A methionine, the only sulfur-bearing residue in the site, sits among greasy and charged neighbours on a helical face of a tetratricopeptide repeat protein from Porphyromonas levii. This protein is the target, and the binder is a nanobody. All structures and outcomes here are in silico predictions, with nothing measured.

The target sequence, possibly one domain of the protein: YPAESKEFKEVFDIAARLYPNEPVAIINASAADIEGGNYQAAIDRLSKLSNNSAALNNMGVAYAKLGDTARAIDCFNKAIELGSSEAMANLKELSE

The starting nanobody: EVQLVESGGGLVQAGGSLRLSCVASGIDVRTAILAWYRQPPGNERDWVATIIGKLIAEADSVKGRFTVSRDNAKNTLYLQMNSLEPEDTATYYCWDIENLIWGQGTLVTVSS

Folding the sequences together gives this model.
Amino acid sequence: YPAESKEFKEVFDIAARLYPNEPVAIINASAADIEGGNYQAAIDRLSKLSNNSAALNNMGVAYAKLGDTARAIDCFNKAIELGSSEAMANLKELSE
Amino acid sequence: EVQLVESGGGLVQAGGSLRLSCVASGIDVRTAILAWYRQPPGNERDWVATIIGKLIAEADSVKGRFTVSRDNAKNTLYLQMNSLEPEDTATYYCWDIENLIWGQGTLVTVSS
């Protein structure tokens, strides 16, 4: 499990620039964005993907951190429909 | 076996109201995670509202106009729809999120 650091975020940013359409690169860069508190940047990056459960989960997390509960729930619901157990856990946490 | 059966749809004039019902069996609406979705003609399903325990969240497009509630004795989820607009025309579905079970839907048509 990689450490959360400035250098690690730079690697993900470089990978996303080199492979701008690769879902894994976009998802990893979005995770770094979220860790750094750049929630809208994560959302903007993730909006380029469709029908991807990991992307929808990360978008939901970013919306939740921004306090946009409605959009977070919509994202998590879509991720759950695609089989995301992580999104189910995140959805349940919103009700706590 | 989980089943969800929606009812209460129909034709209504703009500005009017309807209450939709989702009768559940095989789950308990008190503890279930349930959502309302709608599918406008020729479009994808859109999220309307979700209820999780005490949390109720609504899409921005329906906030202030639609209200979600439960009747535990009837094991039923309700959607009260007020100030209806033609854009609310859709088939409305109830969804059990944990079991991935959809109801068959009930059609709401809002005429101008």

Numbering runs sequentially along each chain, without an antibody scheme. At the start, the binder's framework lays Trp47 against target Ala70, Ile73 and Asp74, while its Tyr37 hydrogen-bonds to target Asn77 and its Asp60 pairs with target Arg71. CDR1 touches target Lys92 through Ile33, and CDR2 and CDR3 supply the remaining contacts. Each round makes one or more swaps in the incumbent, the best design so far, and is judged against it.

What does p.Trp95Lys do in the binder's CDR3?

Result: Predicted affinity is essentially unchanged, so the starting design stays. The tryptophan rests against target Asn77 and Glu81, whereas the lysine forms a salt bridge with Glu81. Binder Ile97 also loses touch with target Leu91. The new charge pair may roughly repay the lost packing.

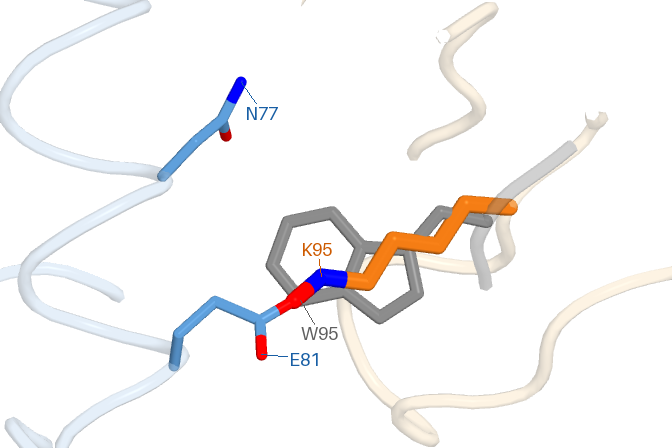
The p.Trp95Lys swap beside target Asn77 and Glu81, with the old side chain gray, the new one orange and target residues blue. Only one of the repeated predictions is pictured each time, with dashes for its possible hydrogen bonds; the text goes by what most predictions agree on, which may be fewer bonds.

How does p.Ile56Ala, in CDR2, fare?

Result: The variant is a comparable predicted binder and is not kept. Neither side chain makes a lasting contact with the target, which probably explains the indifference.

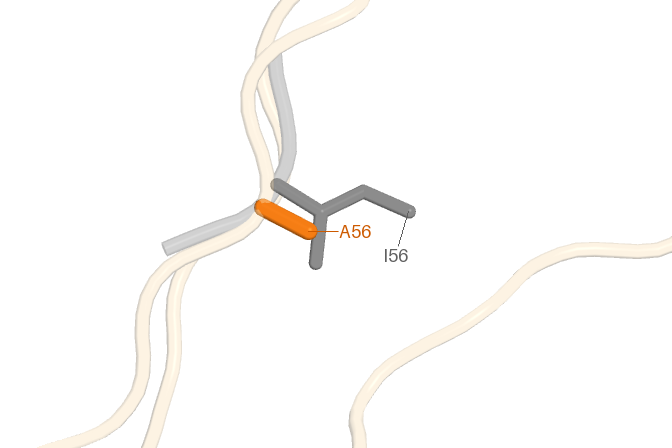
The p.Ile56Ala swap, with no target residue near enough to draw.

What about its CDR2 neighbour, with p.Ala57Val?

Result: Predicted affinity increases, and this design becomes the incumbent. Alanine only grazes target Thr69 and Ile73, but valine settles against both and against Ala70. Its two extra methyl groups appear to fill space over a largely nonpolar stretch of helix.

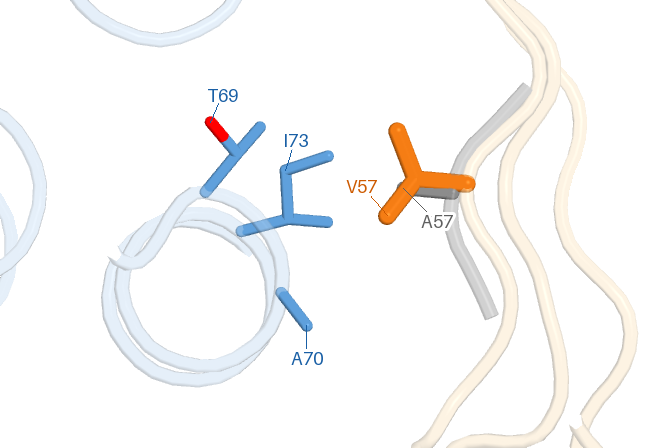
The p.Ala57Val swap with target Thr69, Ala70 and Ile73.

What does p.Trp95Lys do alongside binder Val57?

Result: Predicted affinity holds level, and the swap is set aside. Packing on target Asn77 and Glu81 again gives way to a salt bridge with Glu81. Binder Trp47 loses target Asp74, binder Thr50 its hydrogen bond to Asn77, and binder Ile97 its contact with Met88. Gain and losses seem to cancel.

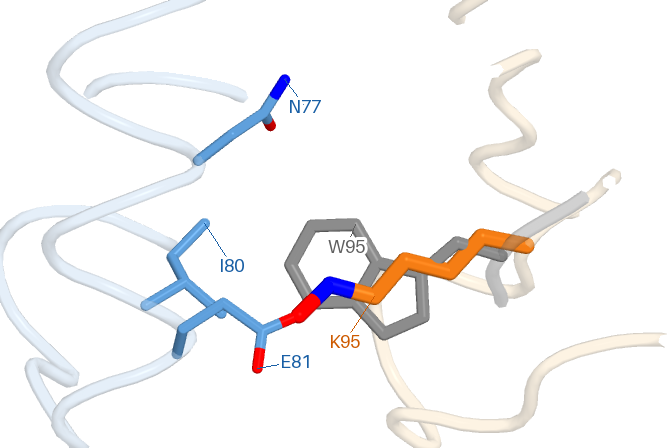
The p.Trp95Lys swap with target Asn77, Ile80 and Glu81.

What follows from pairing p.Glu58Ala in CDR2 with p.Glu98His in CDR3?

Result: This is a far poorer predicted binder, and the incumbent stands. No reliable pose emerges. In the incumbent, binder Glu58 only brushes target Ala70, while binder Glu98 lies against Met88 and Lys92 and forms a salt bridge with the latter. Losing that bridge is a plausible cause, but the two swaps cannot be separated.

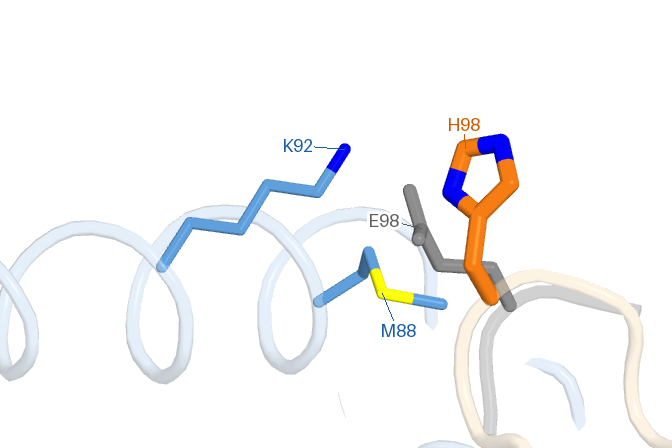
The p.Glu98His swap with target Met88 and Lys92.

What is the effect of p.Ile52Gln in CDR2?

Result: Predicted affinity decreases sharply, and the swap is dropped. The isoleucine sits against target Leu91 and Ser95; with glutamine, the complex cannot be placed with confidence. A polar amide is probably a poor partner for the leucine's hydrocarbon surface.

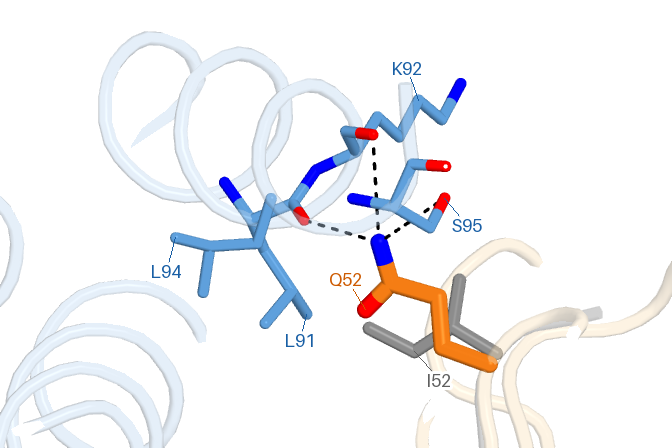
The p.Ile52Gln swap with target Leu91, Lys92, Leu94 and Ser95.

How do p.Val57Thr in CDR2 and p.Trp95Ala in CDR3 fare together?

Result: They give a much poorer predicted binder and are discarded. There is no dependable pose. Threonine puts a hydroxyl where valine meets target Thr69, Ala70 and Ile73, and alanine removes the ring that covers target Asn77 and Glu81 without offering a charge in return. Either or both could be responsible.

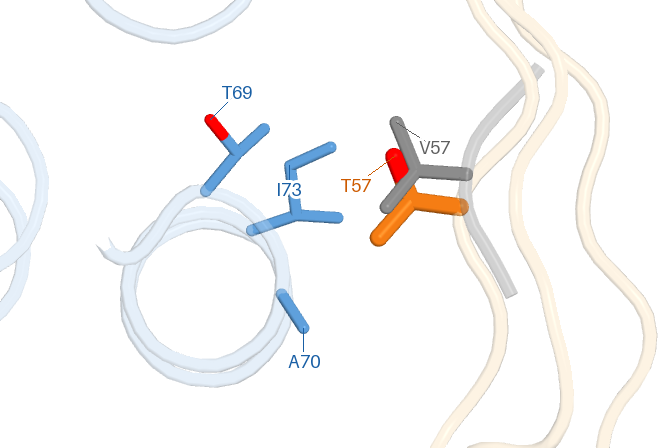
The p.Val57Thr swap with target Thr69, Ala70 and Ile73.

What does p.Val57Ile do at that CDR2 position?

Result: Predicted affinity decreases, so valine stays. Isoleucine reaches the same target residues, Thr69, Ala70 and Ile73, but binder Leu55 loses target Ser95 and binder Ile97 loses target Met88. The extra carbon may nudge the nanobody out of position. With alanine also behind valine, this spot seems to select for size.

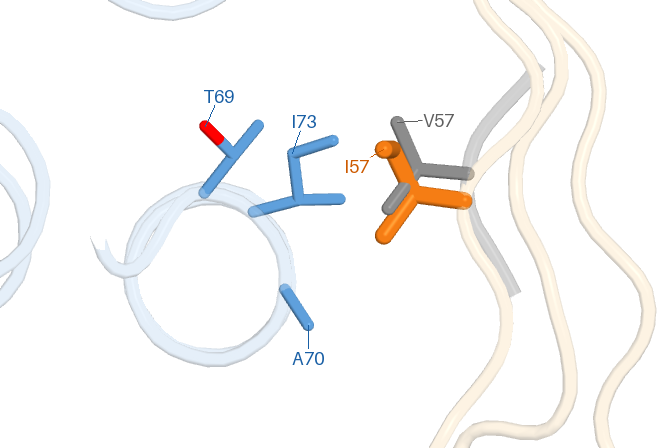
The p.Val57Ile swap with target Thr69, Ala70 and Ile73.

How does the design respond to p.Leu55Val in CDR2?

Result: It becomes a poorer predicted binder, and leucine is retained. Leucine lies against target Leu94 and Ser95, whereas valine merely skims Ser95. The hydrogen bond from binder Thr50 to target Asn77 also disappears. Valine is still nonpolar but apparently too short to reach Leu94.

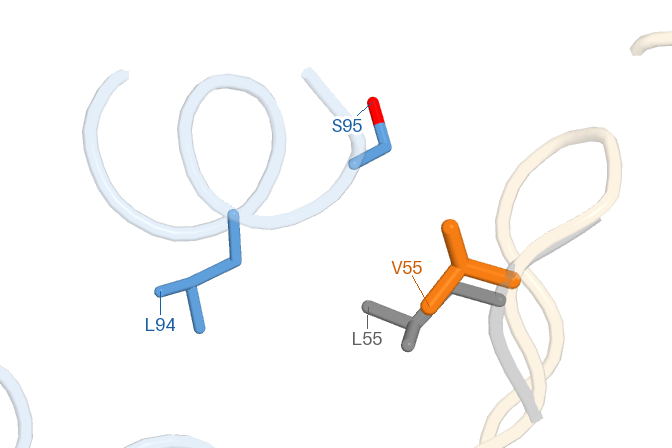
The p.Leu55Val swap with target Leu94 and Ser95.

What comes of p.Ile52Ala in CDR2?

Result: There is a plain decrease in predicted affinity, and the incumbent remains. Alanine gives up isoleucine's contact with target Leu91 and hardly reaches Ser95, although binder Trp95 picks up target Ile80. Together with the glutamine variant, this suggests that the position needs both bulk and nonpolar character.

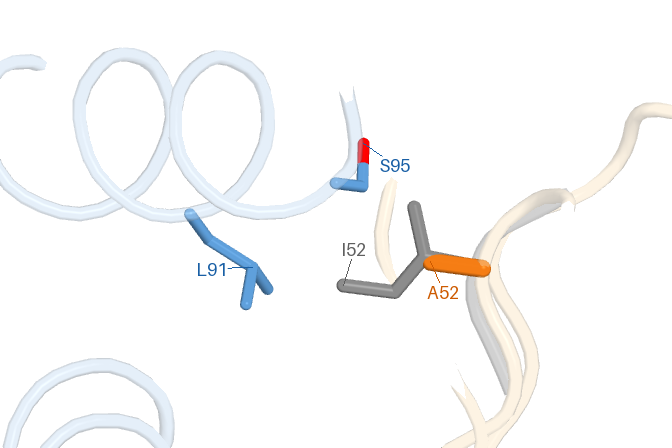
The p.Ile52Ala swap with target Leu91 and Ser95.

What does p.Glu98Trp do in CDR3?

Result: Predicted affinity decreases steeply, and glutamate stays. Its packing on target Met88 and Lys92 and its salt bridge with Lys92 give way to a complex with no trustworthy pose. Tryptophan might seem a good match for methionine, but it is bulky and cannot pair with lysine's charge as an acid does. Both variants lacking this glutamate fare badly, consistent with a role for the charge.

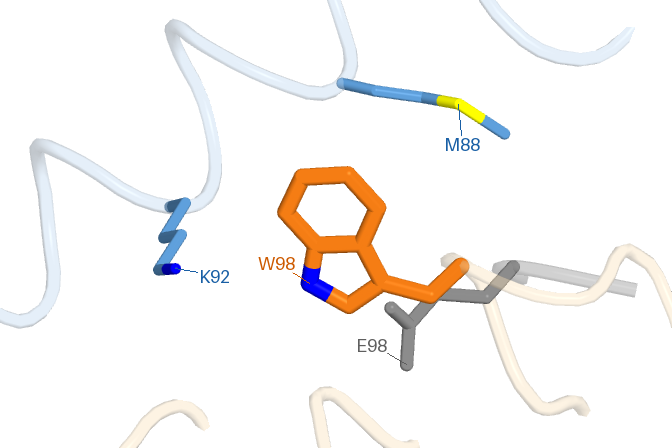
The p.Glu98Trp swap with target Met88 and Lys92.

And p.Leu55Ser, in CDR2?

Result: The variant is a far poorer predicted binder and is not adopted. Leucine covers target Leu94 and Ser95, while the serine design finds no convincing pose. Serine is both short and polar, which may be why it costs more than valine.

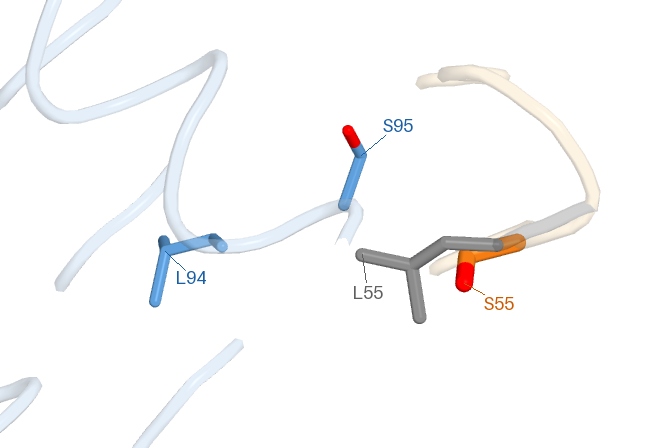
The p.Leu55Ser swap with target Leu94 and Ser95.

What happens with p.Ile97Asp in CDR3?

Result: A large decrease in predicted affinity leaves the incumbent in place. The isoleucine nestles among target Ile80, Met88 and Leu91, and the aspartate design has no reliable pose. A charge among those three hydrophobic side chains would probably shed water without finding a partner.

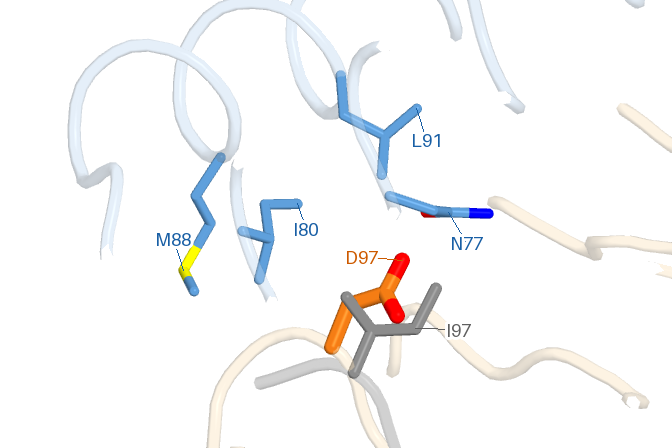
The p.Ile97Asp swap with target Asn77, Ile80, Met88 and Leu91.

How does p.Thr50Gln, in CDR2, compare?

Result: It is a far better predicted binder and takes over as the incumbent, with Val57 retained. Like threonine, glutamine leans on target Ile73 and hydrogen-bonds to Asn77. Binder Ile52 gains Ile73, while binder Ile97 loses target Met88 and binder Glu98 loses its packing on Lys92. These shifts do not explain so large a gain, though the longer amide side chain may meet Asn77 with better geometry.

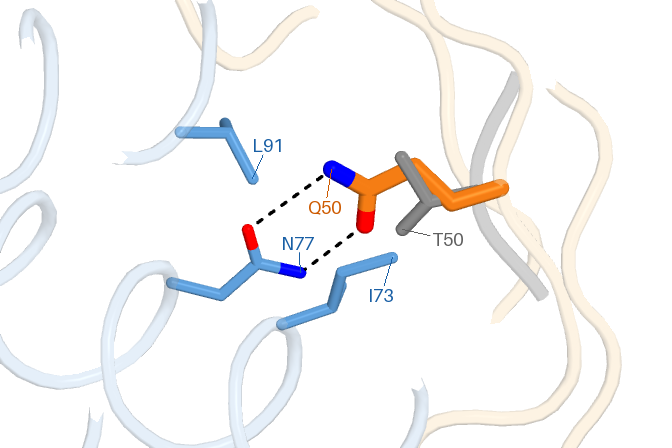
The p.Thr50Gln swap with target Ile73, Asn77 and Leu91.

What does p.Gly53Lys do in CDR2?

Result: Predicted affinity stays about the same, and the swap is not carried forward. Glycine has no stable target contact, and lysine only grazes target Ser95. Binder Glu98 regains its packing on target Lys92 as binder Ile52 loses Ile73. The lysine probably lies too near the rim to add much.

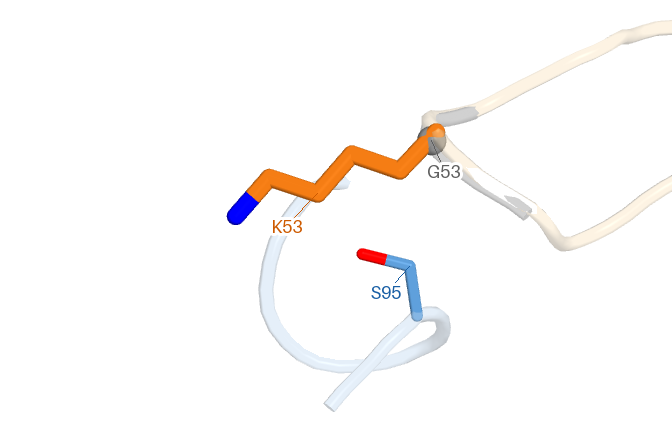
The p.Gly53Lys swap with target Ser95.

What is the joint effect of p.Leu55Lys and p.Val57Thr in CDR2?

Result: Predicted affinity decreases greatly, and neither swap is kept. Lysine holds on to target Ser95 but loses Leu94. Threonine keeps target Ile73 but loses Thr69 and Ala70, and binder Gln50 and Ile52 both come away from Ile73. Making two nonpolar contacts more polar seems to loosen the loop, though each swap's share is unknown.

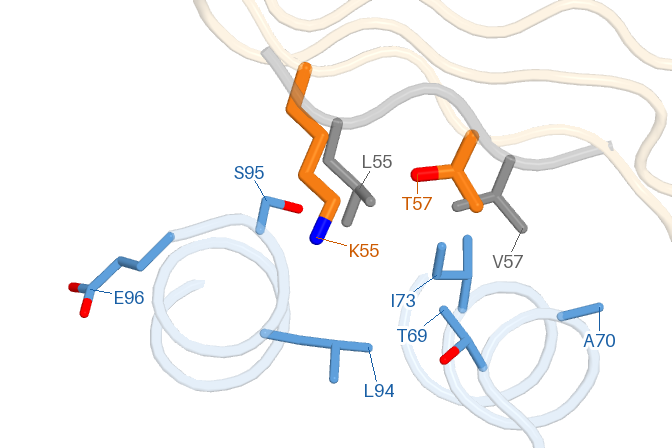
The p.Leu55Lys and p.Val57Thr swaps with target Thr69, Ala70, Ile73, Leu94, Ser95 and Glu96.

How do p.Gly53Lys in CDR2 and p.Trp95Lys in CDR3 fare in combination?

Result: The pair makes a better predicted binder, which becomes the incumbent. Binder Lys53 brushes target Ser95, where glycine has no steady contact, and binder Lys95 trades packing on Asn77 and Glu81 for a salt bridge with Glu81. Binder Ile33 gains target Leu91, binder Ile52 loses Ile73, and binder Ile97 loses Ile80 and Leu91. Lys53 alone makes little difference, and Lys95 is never tested alone alongside Gln50, so the gain could come from Lys95 in this setting or from the combination.

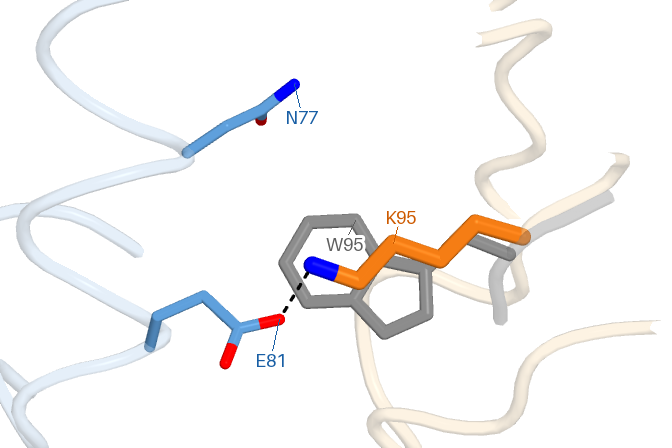
The p.Trp95Lys swap with target Asn77 and Glu81.

The best design overall carries p.Thr50Gln, p.Gly53Lys, p.Ala57Val and p.Trp95Lys. It is a far better predicted binder than the start, and its interface is modelled with confidence.

Its sequence: EVQLVESGGGLVQAGGSLRLSCVASGIDVRTAILAWYRQPPGNERDWVAQIIKKLIVEADSVKGRFTVSRDNAKNTLYLQMNSLEPEDTATYYCKDIENLIWGQGTLVTVSS

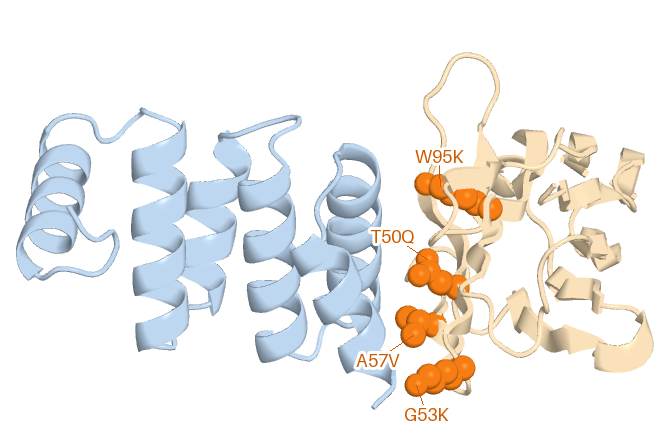
The final complex, with the target pale blue, the binder pale orange and the side chains that differ from the start as orange spheres.

What does this target want from a binder?

The predictions favor nonpolar side chains of the proper size in CDR2: valine at binder position 57 over target Thr69, Ala70 and Ile73, isoleucine at 52 against Leu91 and Ser95, and leucine at 55 reaching Leu94. Glutamine at binder position 50, bonded to target Asn77, gives the largest predicted gain.

In CDR3, they favor glutamate at 98 for target Lys92 and Met88. Lysine at 95 suits target Glu81, though it comes out ahead only alongside binder Gln50 and Lys53. Binder Ile97 is preferred to aspartate, even though it ends up touching only target Asn77. Binder Ile33, Tyr37, Trp47, Asp60 and Leu100 also contact the target in the final design but are untested, while positions 53 and 56 tolerate the single swaps tried.

The predictions argue against shortening binder residues 52 and 55 or making them polar, enlarging 57 to isoleucine, placing an acid at 97, and trading the acid at 98 for a bulky ring.